# Designing a nanobody against ribosomal protein L19e

The target was 50S ribosomal protein L19e from Micrarchaeota archaeon.

Target sequence: MSLKTIKRLASKVLNVGKSHVKINDAKKASEALTTEDVKSLVSEGVITKEQKTGVGRGKAKFKQARKKLGRRVGPGSARGKKYSIVSRKTRWITKVRGQRKLLTSITPSLVPGARKKLYTMIKGGAFTSKKNMLNYVNENKLTK

Starting nanobody sequence, numbered sequentially along the chain: EVQLVESGGGLVQAGGSLRLSCVASGIIDSDQLMAWYRQPPGNERDWVATIYDDVTLYADSVKGRFTVSRDNAKNTLYLQMNSLEPEDTATYYCWDGENNIWGQGTLVTVSS

Backbone model:
């Protein structure tokens, strides 16, 4: 049985999307013939539910392997979900947008003037991450 | 759609402690911004505490007395409130900052 079919069945058994299914032993998992075999593999820990990490590094590596096959569609059209692999410019834009969204969400907690300061700093690339921005807010006592 | 239900409010004497719970009907992840707000009687809603991943932020008025935490296995956000003062009397609301969703609120009354 193909790993695709096993993941589809496991997604139903685990009640999660296929992207949240982790196969810890692909060789043993591929020996499954029925849905009950998949249930047994889940019980044994061969197939597990992947916790969401927020960064999705495992997905990026998996997508790179699938990209080599090139069979589903031409490279451009097959890359919808895989377009998370991006240029330096696009990575910067995504980072800035994420930080600005976070800034909007925390604005009610900020002292007067802090939003403007943080917005300017985001545009200037001052923060490496959302977490880094929140640490800055904490360290500089920018909350009410 | 995520729904938030707060509980744990009640009447407590000054100096006492309460723990509020906010149970989400959907999965909440550590990269999801969550917060506690409170609305004192006759006043506007004030920010209390925020959690994102392992970073916590607190309003100056509650710093050192309140602790926000999250149990992702239970889809629950907590607010541990210690050394309560009458000024802490308010309806406490859980907020999901990702989806801009509010709970119904739980009343905390701190008597002298």
């Amino acid at each position: 049985m193909s790993l695709k079919t096993i993941k589809r069945l496991a997604s139903k058994v685990l009640n999660v999307g296929k992207s949240h299914v982790k196969i810890n032993d692909a060789k043993k998992a591929s020996e499954a013939l029925t849905t009950e075999d998949v249930k047994s593999l889940v019980s044994e820990g061969v197939i597990t539910k992947e916790q969401k990490t927020g960064v999705g590094r495992g997905k990026a590596k998996f997508k790179q392997a699938r990209k080599k096959l090139g069979r589903r569609v031409g490279p451009g059209s097959a890359r919808g979900k895989k377009y998370s692999i991006v240029s330096r410019k696009t990575r910067w834009i995504t980072k800035v947008r994420g930080q600005r969204k976070l800034l909007t969400s925390i604005t009610p907690s900020l002292v007067p003037g802090a939003r403007k300061k943080l917005y300017t700093m985001i545009k200037g690339g001052a923060f490496t991450s959302k977490k880094n921005m929140l640490n800055y807010v904490n360290e500089n006592k920018l909350t009410k | 759609e995520v729904q938030l239900v707060e509980s744990g409010g009640g009447l407590v004497q000054a100096g006492g402690s309460l723990r509020l719970s906010c149970v989400a009907s959907g999965i909440i992840d550590s990269d999801q911004l969550m917060a506690w707000y409170r609305q004192p009687p006759g006043n506007e809603r004030d920010w209390v505490a925020t959690i994102y991943d392992d970073v916590t932020l607190y309003a100056d008025s509650v710093k050192g007395r309140f602790t926000v935490s999250r149990d992702n296995a239970k889809n629950t956000l907590y607010l541990q409130m210690n050394s309560l003062e009458p000024e802490d009397t308010a309806t406490y609301y859980c907020w999901d900052g990702e989806n801009n969703i509010w709970g119904q609120g739980t009343l905390v009354t701190v008597s002298s």

All structures and binding effects described here were predicted by computation, and none was measured.

## CDR2 and the target's C-terminal region

Step 1 was Y58M, and predicted binding strength came out higher than for the starting design. The binder's Tyr58, in CDR2, had only grazed target Thr143, whereas methionine brushed both Thr143 and the terminal Lys144. Elsewhere, binder Leu33 lost its packing against target Ile106. A flexible side chain may have suited the target's tail better, though such light contacts explained little. The Met58 variant became the working design.

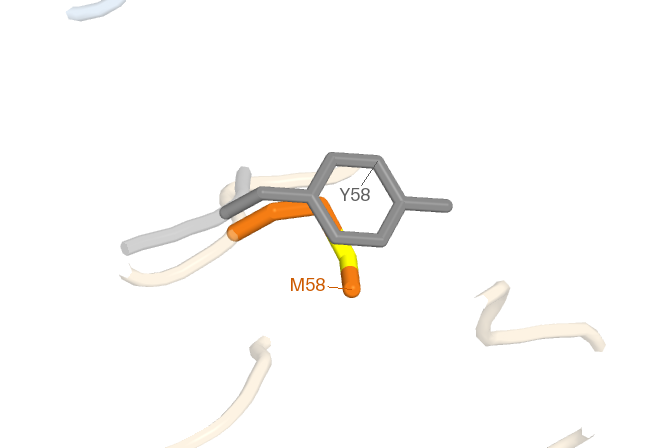
Y58M, with the old side chain in gray and the new in orange; target residues, otherwise blue, are too distant to be drawn. Throughout, dashed lines are the polar contacts of just the one model drawn; the discussion ignores those that don't recur across predictions.

In step 2, the model suggested that T50E severely hindered recognition of the target. Binder Thr50 had lain just within reach of target Ile106, and with glutamate there, no reliable binding arrangement emerged. A longer, charged side chain was probably costly beside that hydrophobic residue. Thr50 stayed.

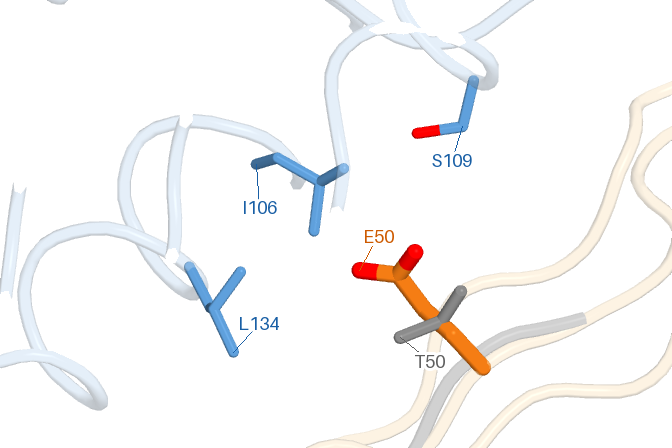
T50E overlaid on the earlier pose, with target Ile106, Ser109 and Leu134.

Step 3, Y52L, amounted to a predicted downgrade to binding. The binder's Tyr52 had rested against target Lys130, Lys131 and Leu134, and leucine no longer packed against Lys131. New contacts from binder Leu33 to target Ile106 and from binder Val55 to target Asn135 did not compensate. The broad ring likely covered the hydrocarbon stems of the lysines better, and it was kept.

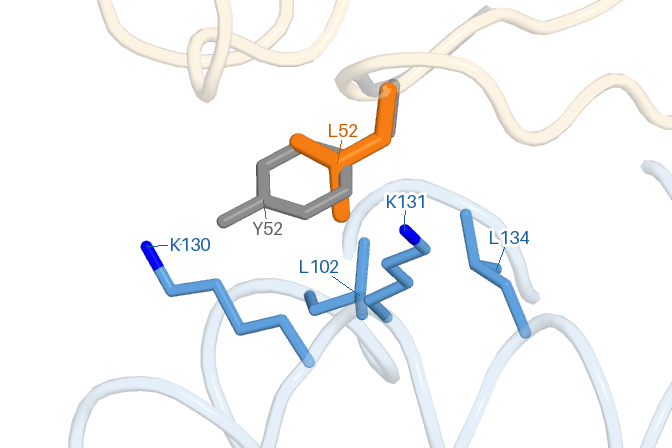
Y52L with target Leu102, Lys130, Lys131 and Leu134.

With Y52W in step 4, the binder was expected to hold the target far less avidly. Whereas tyrosine had fitted against target Lys130, Lys131 and Leu134, the tryptophan variant could not be placed with confidence. Aromatic character alone seemed insufficient, perhaps because the larger indole did not fit. The mutation was dropped.

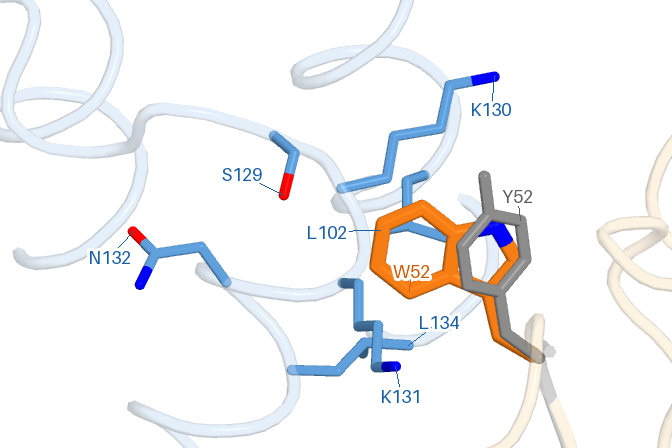
Y52W overlaid on the earlier pose, with target residues including Leu102, Lys130, Lys131 and Leu134.

Step 5 concerned D53E, and computed binding held about steady. Binder Asp53 had formed a salt bridge with target Lys131, while the longer glutamate only skimmed that lysine. The retained negative charge, together with the bridge from neighbouring Asp54, may have cushioned the loss. The working design kept Asp53.

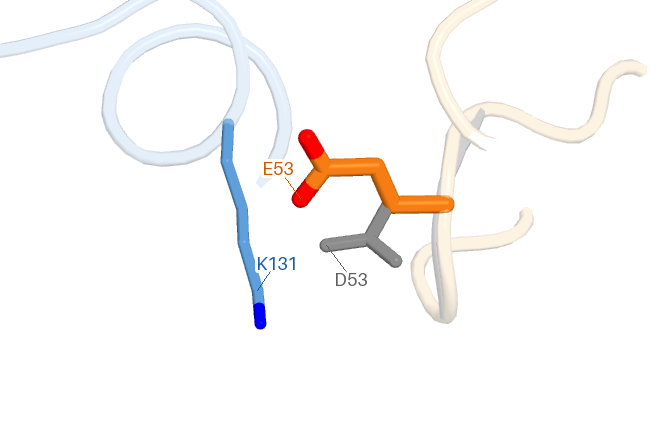
D53E beside target Lys131, with the old binder overlaid on the new pose.

## CDR3, CDR1 and the helix bearing target Ser105

Step 6 introduced G97S, and modelled binding strength appeared higher than for the working design. The backbone of binder Gly97, in CDR3, had hydrogen-bonded to target Ser105. Serine made only a glancing contact there, but binder Tyr52 gained packing against target Leu102. Serine is less flexible than glycine, so it may have steadied the loop or subtly reseated the binder. Ser97 joined Met58 in the working design.

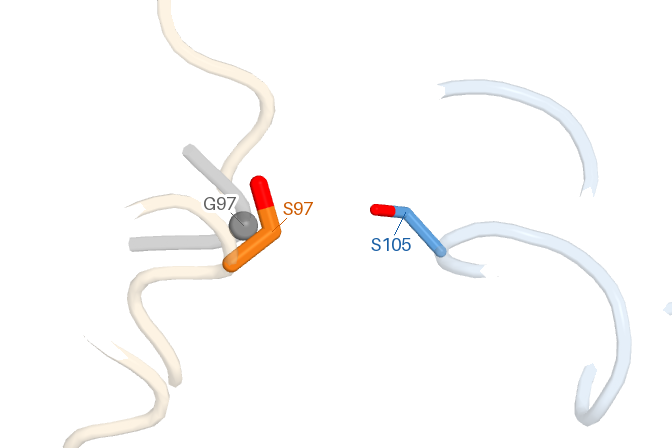
G97S with target Ser105.

For step 7, the model indicated that D29F had little effect on recognition. This CDR1 position made no lasting contact with the target as either aspartate or phenylalanine. Even trading a charge for a ring apparently mattered little away from the interface. The mutation was not carried forward.

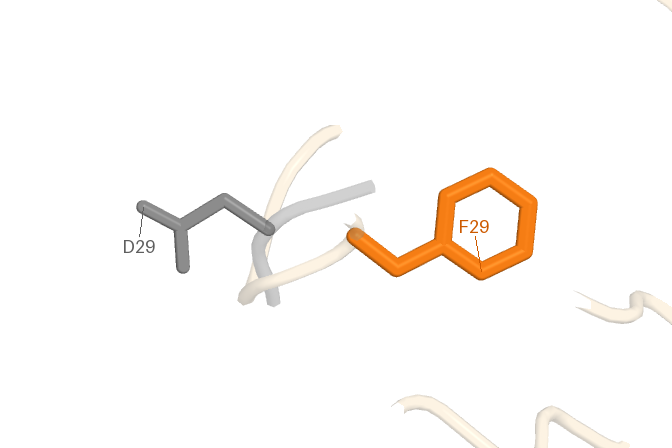
D29F, with no target residue near enough to be drawn.

L33F, in step 8, counted as a large downgrade to predicted binding. Binder Leu33, in CDR1, had sat against target Leu102 and Ser105, and phenylalanine also reached Lys101 and Lys130. Hydrogen bonds involving backbone atoms appeared from binder Asp31 to target Lys130 and from binder Tyr37 to target Ser105, and binder Trp47 met target Ile106. However, binder Tyr52 lost its packing with target Leu102 and Leu134, and binder Glu98 lost its salt bridge to target Lys101. The ring seemingly displaced interactions worth more than those it added, so Leu33 remained.

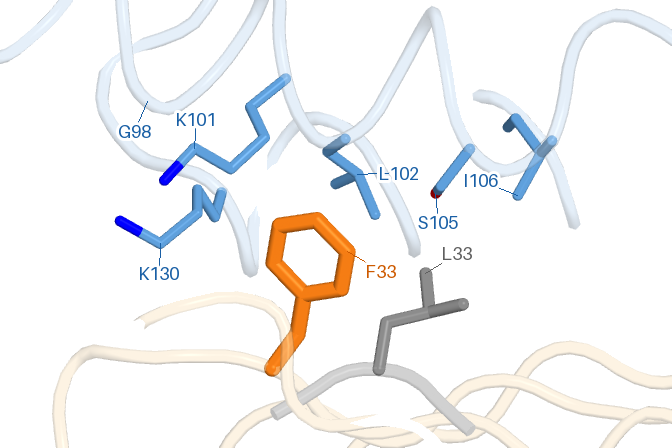
L33F with target Gly98, Lys101, Leu102, Ser105, Ile106 and Lys130.

## Around target Lys130 and Lys131

Step 9 repeated Y52W, now alongside Ser97, and the binder was predicted to bind much less avidly. Tyr52 by then lay against target Leu102 as well as Lys130, Lys131 and Leu134, spanning two helices. Tryptophan again gave no trustworthy complex, consistent with a space too confined for it. Tyrosine stayed.

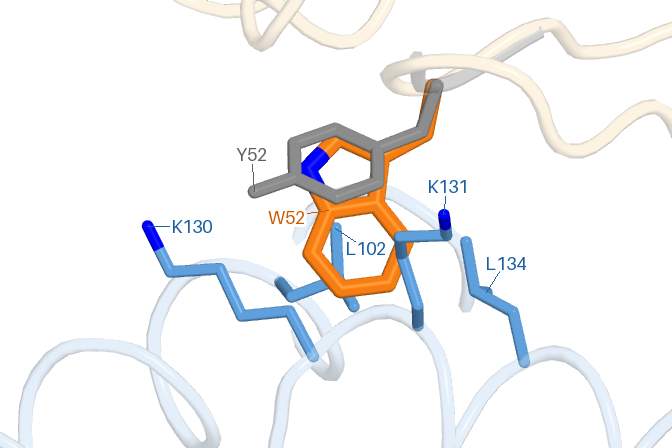
Y52W overlaid on the earlier pose, with target Leu102, Lys130, Lys131 and Leu134.

The mutation in step 10 was D31E, and modelled binding was essentially unchanged. Binder Asp31, in CDR1, had made a salt bridge to target Lys130, but glutamate found no stable partner. That bridge may have contributed little, as is common for charge pairs exposed to water. Asp31 was retained.

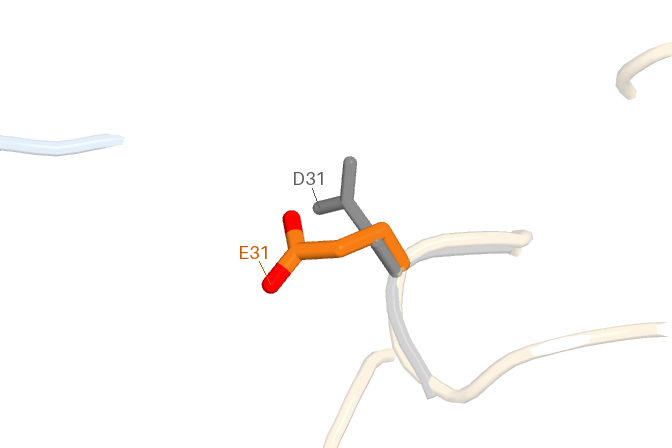
D31E, with the old binder overlaid on the new pose and no target residue close enough to show.

In step 11, predicted binding strength for the D54A variant fell below that of the working design. Binder Asp54, in CDR2, had formed a salt bridge with target Lys131, whereas the short, neutral alanine made no persistent contact. Binder Tyr52 also came away from target Leu102. The bridge may therefore have helped position the loop as well as attracting the lysine. Asp54 was kept.

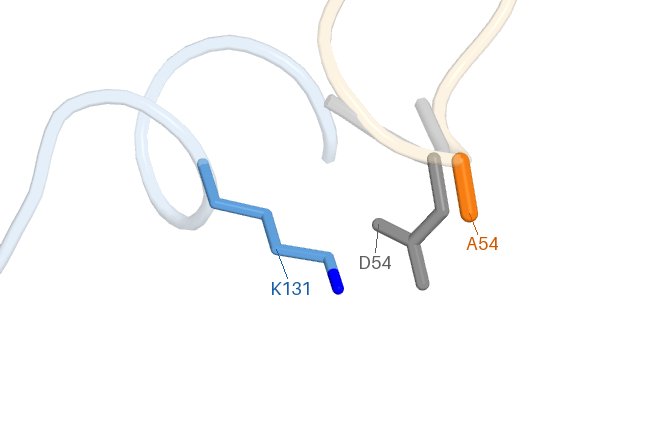
D54A with target Lys131.

## CDR2 along target Leu134 and Val137

The model suggested that L57E, in step 12, greatly impaired recognition. Binder Leu57 had nestled against target Val137 and Thr143, and the glutamate variant had no convincing placement. A carboxylate on this largely nonpolar patch would probably have shed water without gaining a charged partner. The working design was unchanged.

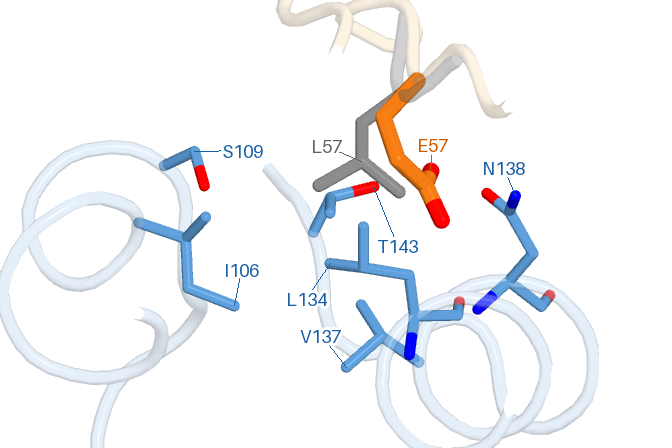
L57E overlaid on the earlier pose, with target residues including Leu134, Val137, Asn138 and Thr143.

Step 13, V55W, was a steep downgrade to computed binding. Binder Val55 had fitted against target Lys131 and Leu134, but with tryptophan the position of the binder became uncertain. The likeliest reading was that the loop lay too close to the helix to admit so large a side chain. Val55 stayed.

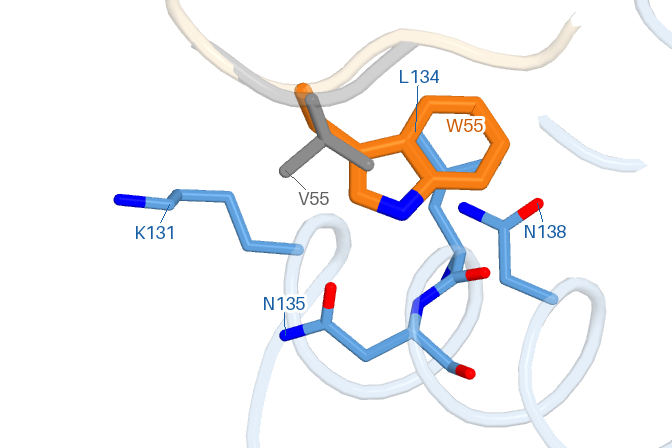
V55W overlaid on the earlier pose, with target Lys131, Leu134, Asn135 and Asn138.

## CDR3 and CDR2 across the two target helices

With S97N in step 14, the binder was expected to grip the target far less avidly. Asparagine formed a hydrogen bond to target Ser105, which serine had only brushed, but binder Trp95 lost its packing against that same residue. The larger side chain may have made its bond at the expense of a more useful aromatic contact. Ser97 was retained.

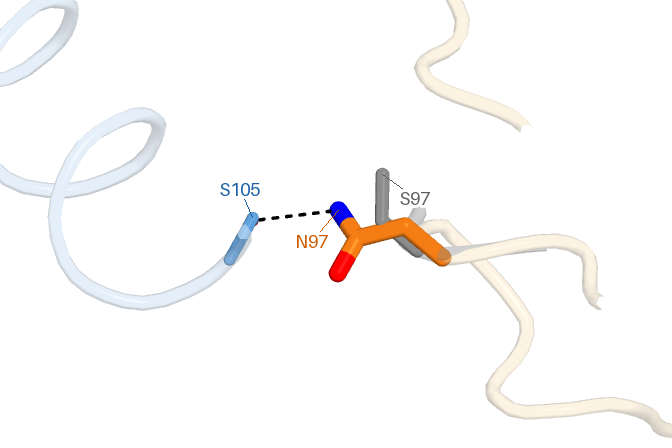
S97N with target Ser105.

Step 15 returned to D53E, this time with Ser97 present, and predicted binding held roughly level. Binder Asp53 had both leaned against target Lys131 and formed a salt bridge with it, while glutamate scarcely reached it. As in step 5, a nearby negative charge may have been enough. Asp53 stayed in the working design.

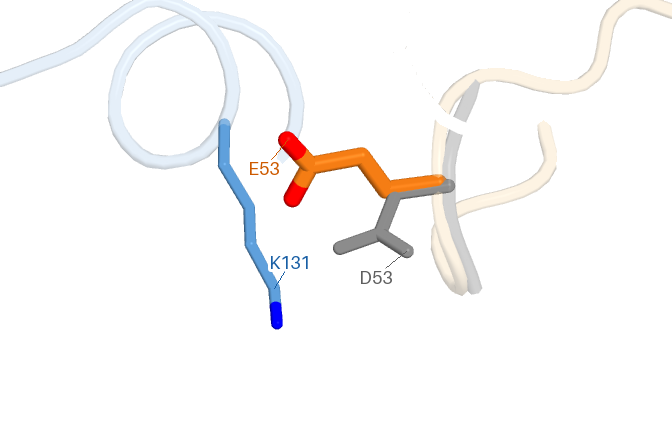
D53E and target Lys131, with the old binder superimposed on the new pose.

In step 16, computed binding strength for the Y52R variant was far lower than for the working design. Tyrosine had contacted target Leu102, Lys130, Lys131 and Leu134, and arginine yielded no dependable bound structure. Its positive charge was probably repelled by the lysines, and it offered the leucines a poor substitute for a ring. The mutation was discarded.

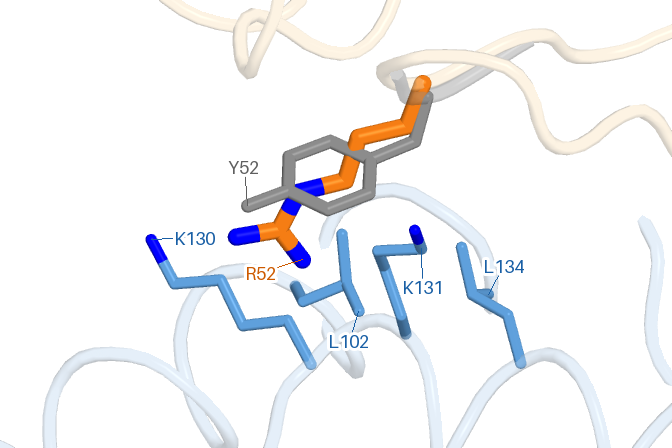
Y52R overlaid on the earlier pose, with target Leu102, Lys130, Lys131 and Leu134.

According to the model, L57F in step 17 strongly hindered recognition. Leucine had lain against target Val137 and Thr143, and although phenylalanine was also hydrophobic, the variant could not be reliably positioned. Taken with L57E, this suggested that the site depended on leucine's size and shape as well as its nonpolar character. Leu57 remained.

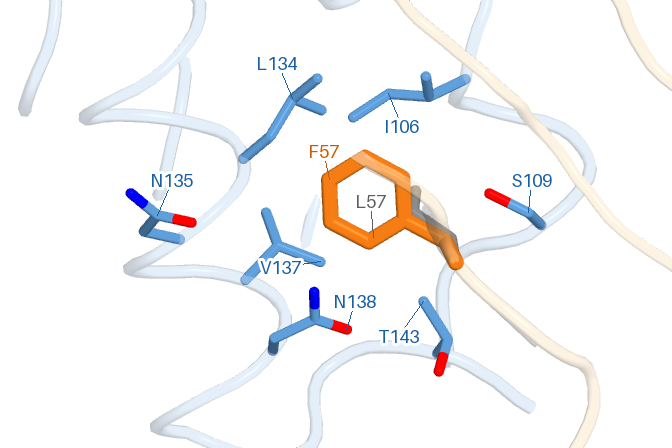
L57F overlaid on the earlier pose, with target residues including Leu134, Val137, Asn138 and Thr143.

Step 18, S97F, registered as a major downgrade to predicted binding. Binder Ser97 had lightly touched target Ser105, and with phenylalanine no credible complex was obtained. Since asparagine had also fared badly, there was probably room beside the helix for only a very small residue. Ser97 was kept.

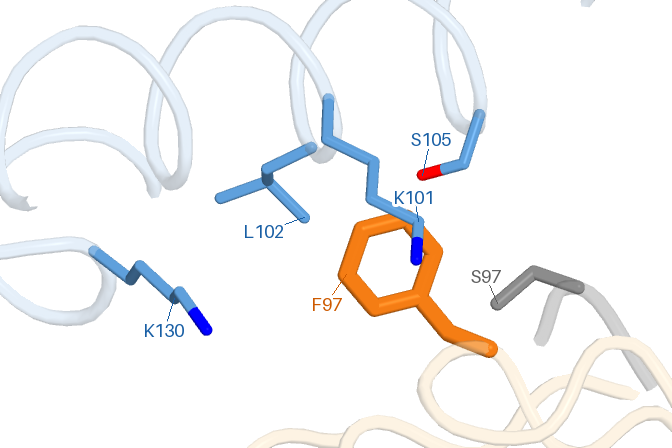
S97F overlaid with target Lys101, Leu102, Ser105 and Lys130.

## The whole interface

The best design carried Y58M and G97S. Its predicted binding was far better than that of the starting nanobody, and its interface was modelled with moderate confidence.

Final sequence: EVQLVESGGGLVQAGGSLRLSCVASGIIDSDQLMAWYRQPPGNERDWVATIYDDVTLMADSVKGRFTVSRDNAKNTLYLQMNSLEPEDTATYYCWDSENNIWGQGTLVTVSS

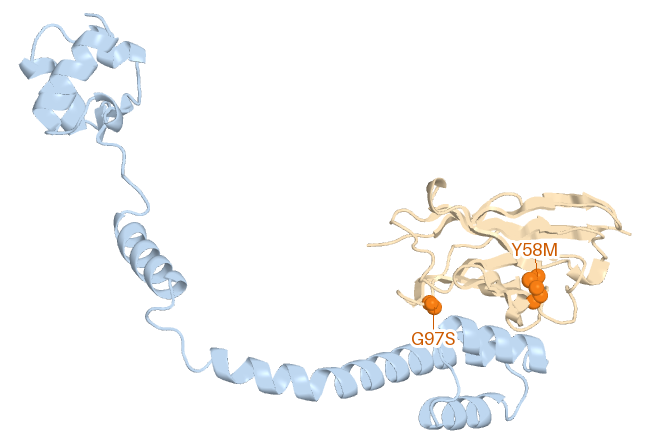
The final complex, with the target in pale blue, the binder in pale orange and the side chains from Y58M and G97S as orange spheres.

The predictions favored a binder that laid closely fitting side chains across two target helices. Tyrosine at binder position 52, against target Leu102, Lys130, Lys131 and Leu134, outperformed leucine, tryptophan and arginine. Around it, modest aliphatic residues were preferred: Leu33 against target Leu102 and Ser105, Val55 against target Lys131 and Leu134, and Leu57 against target Val137 and Thr143. Serine did best among the residues tried at binder position 97, and methionine beat tyrosine at position 58.

The predictions also favored acidic partners for the target's lysines, most clearly binder Asp54 opposite Lys131, while positions 31 and 53 accepted either aspartate or glutamate. Binder Tyr37, Trp47, Thr56, Asp60, Trp95 and Glu98 completed the interface but were never mutated, so their preferences remained untested.

The changes to avoid, by these predictions, were added bulk at binder positions 33, 52, 55, 57 and 97, glutamate near the hydrophobic surface at 50 or 57, and a positive charge at 52. Extra contacts did not pay when they came with the loss of existing packing by Tyr52 or Trp95.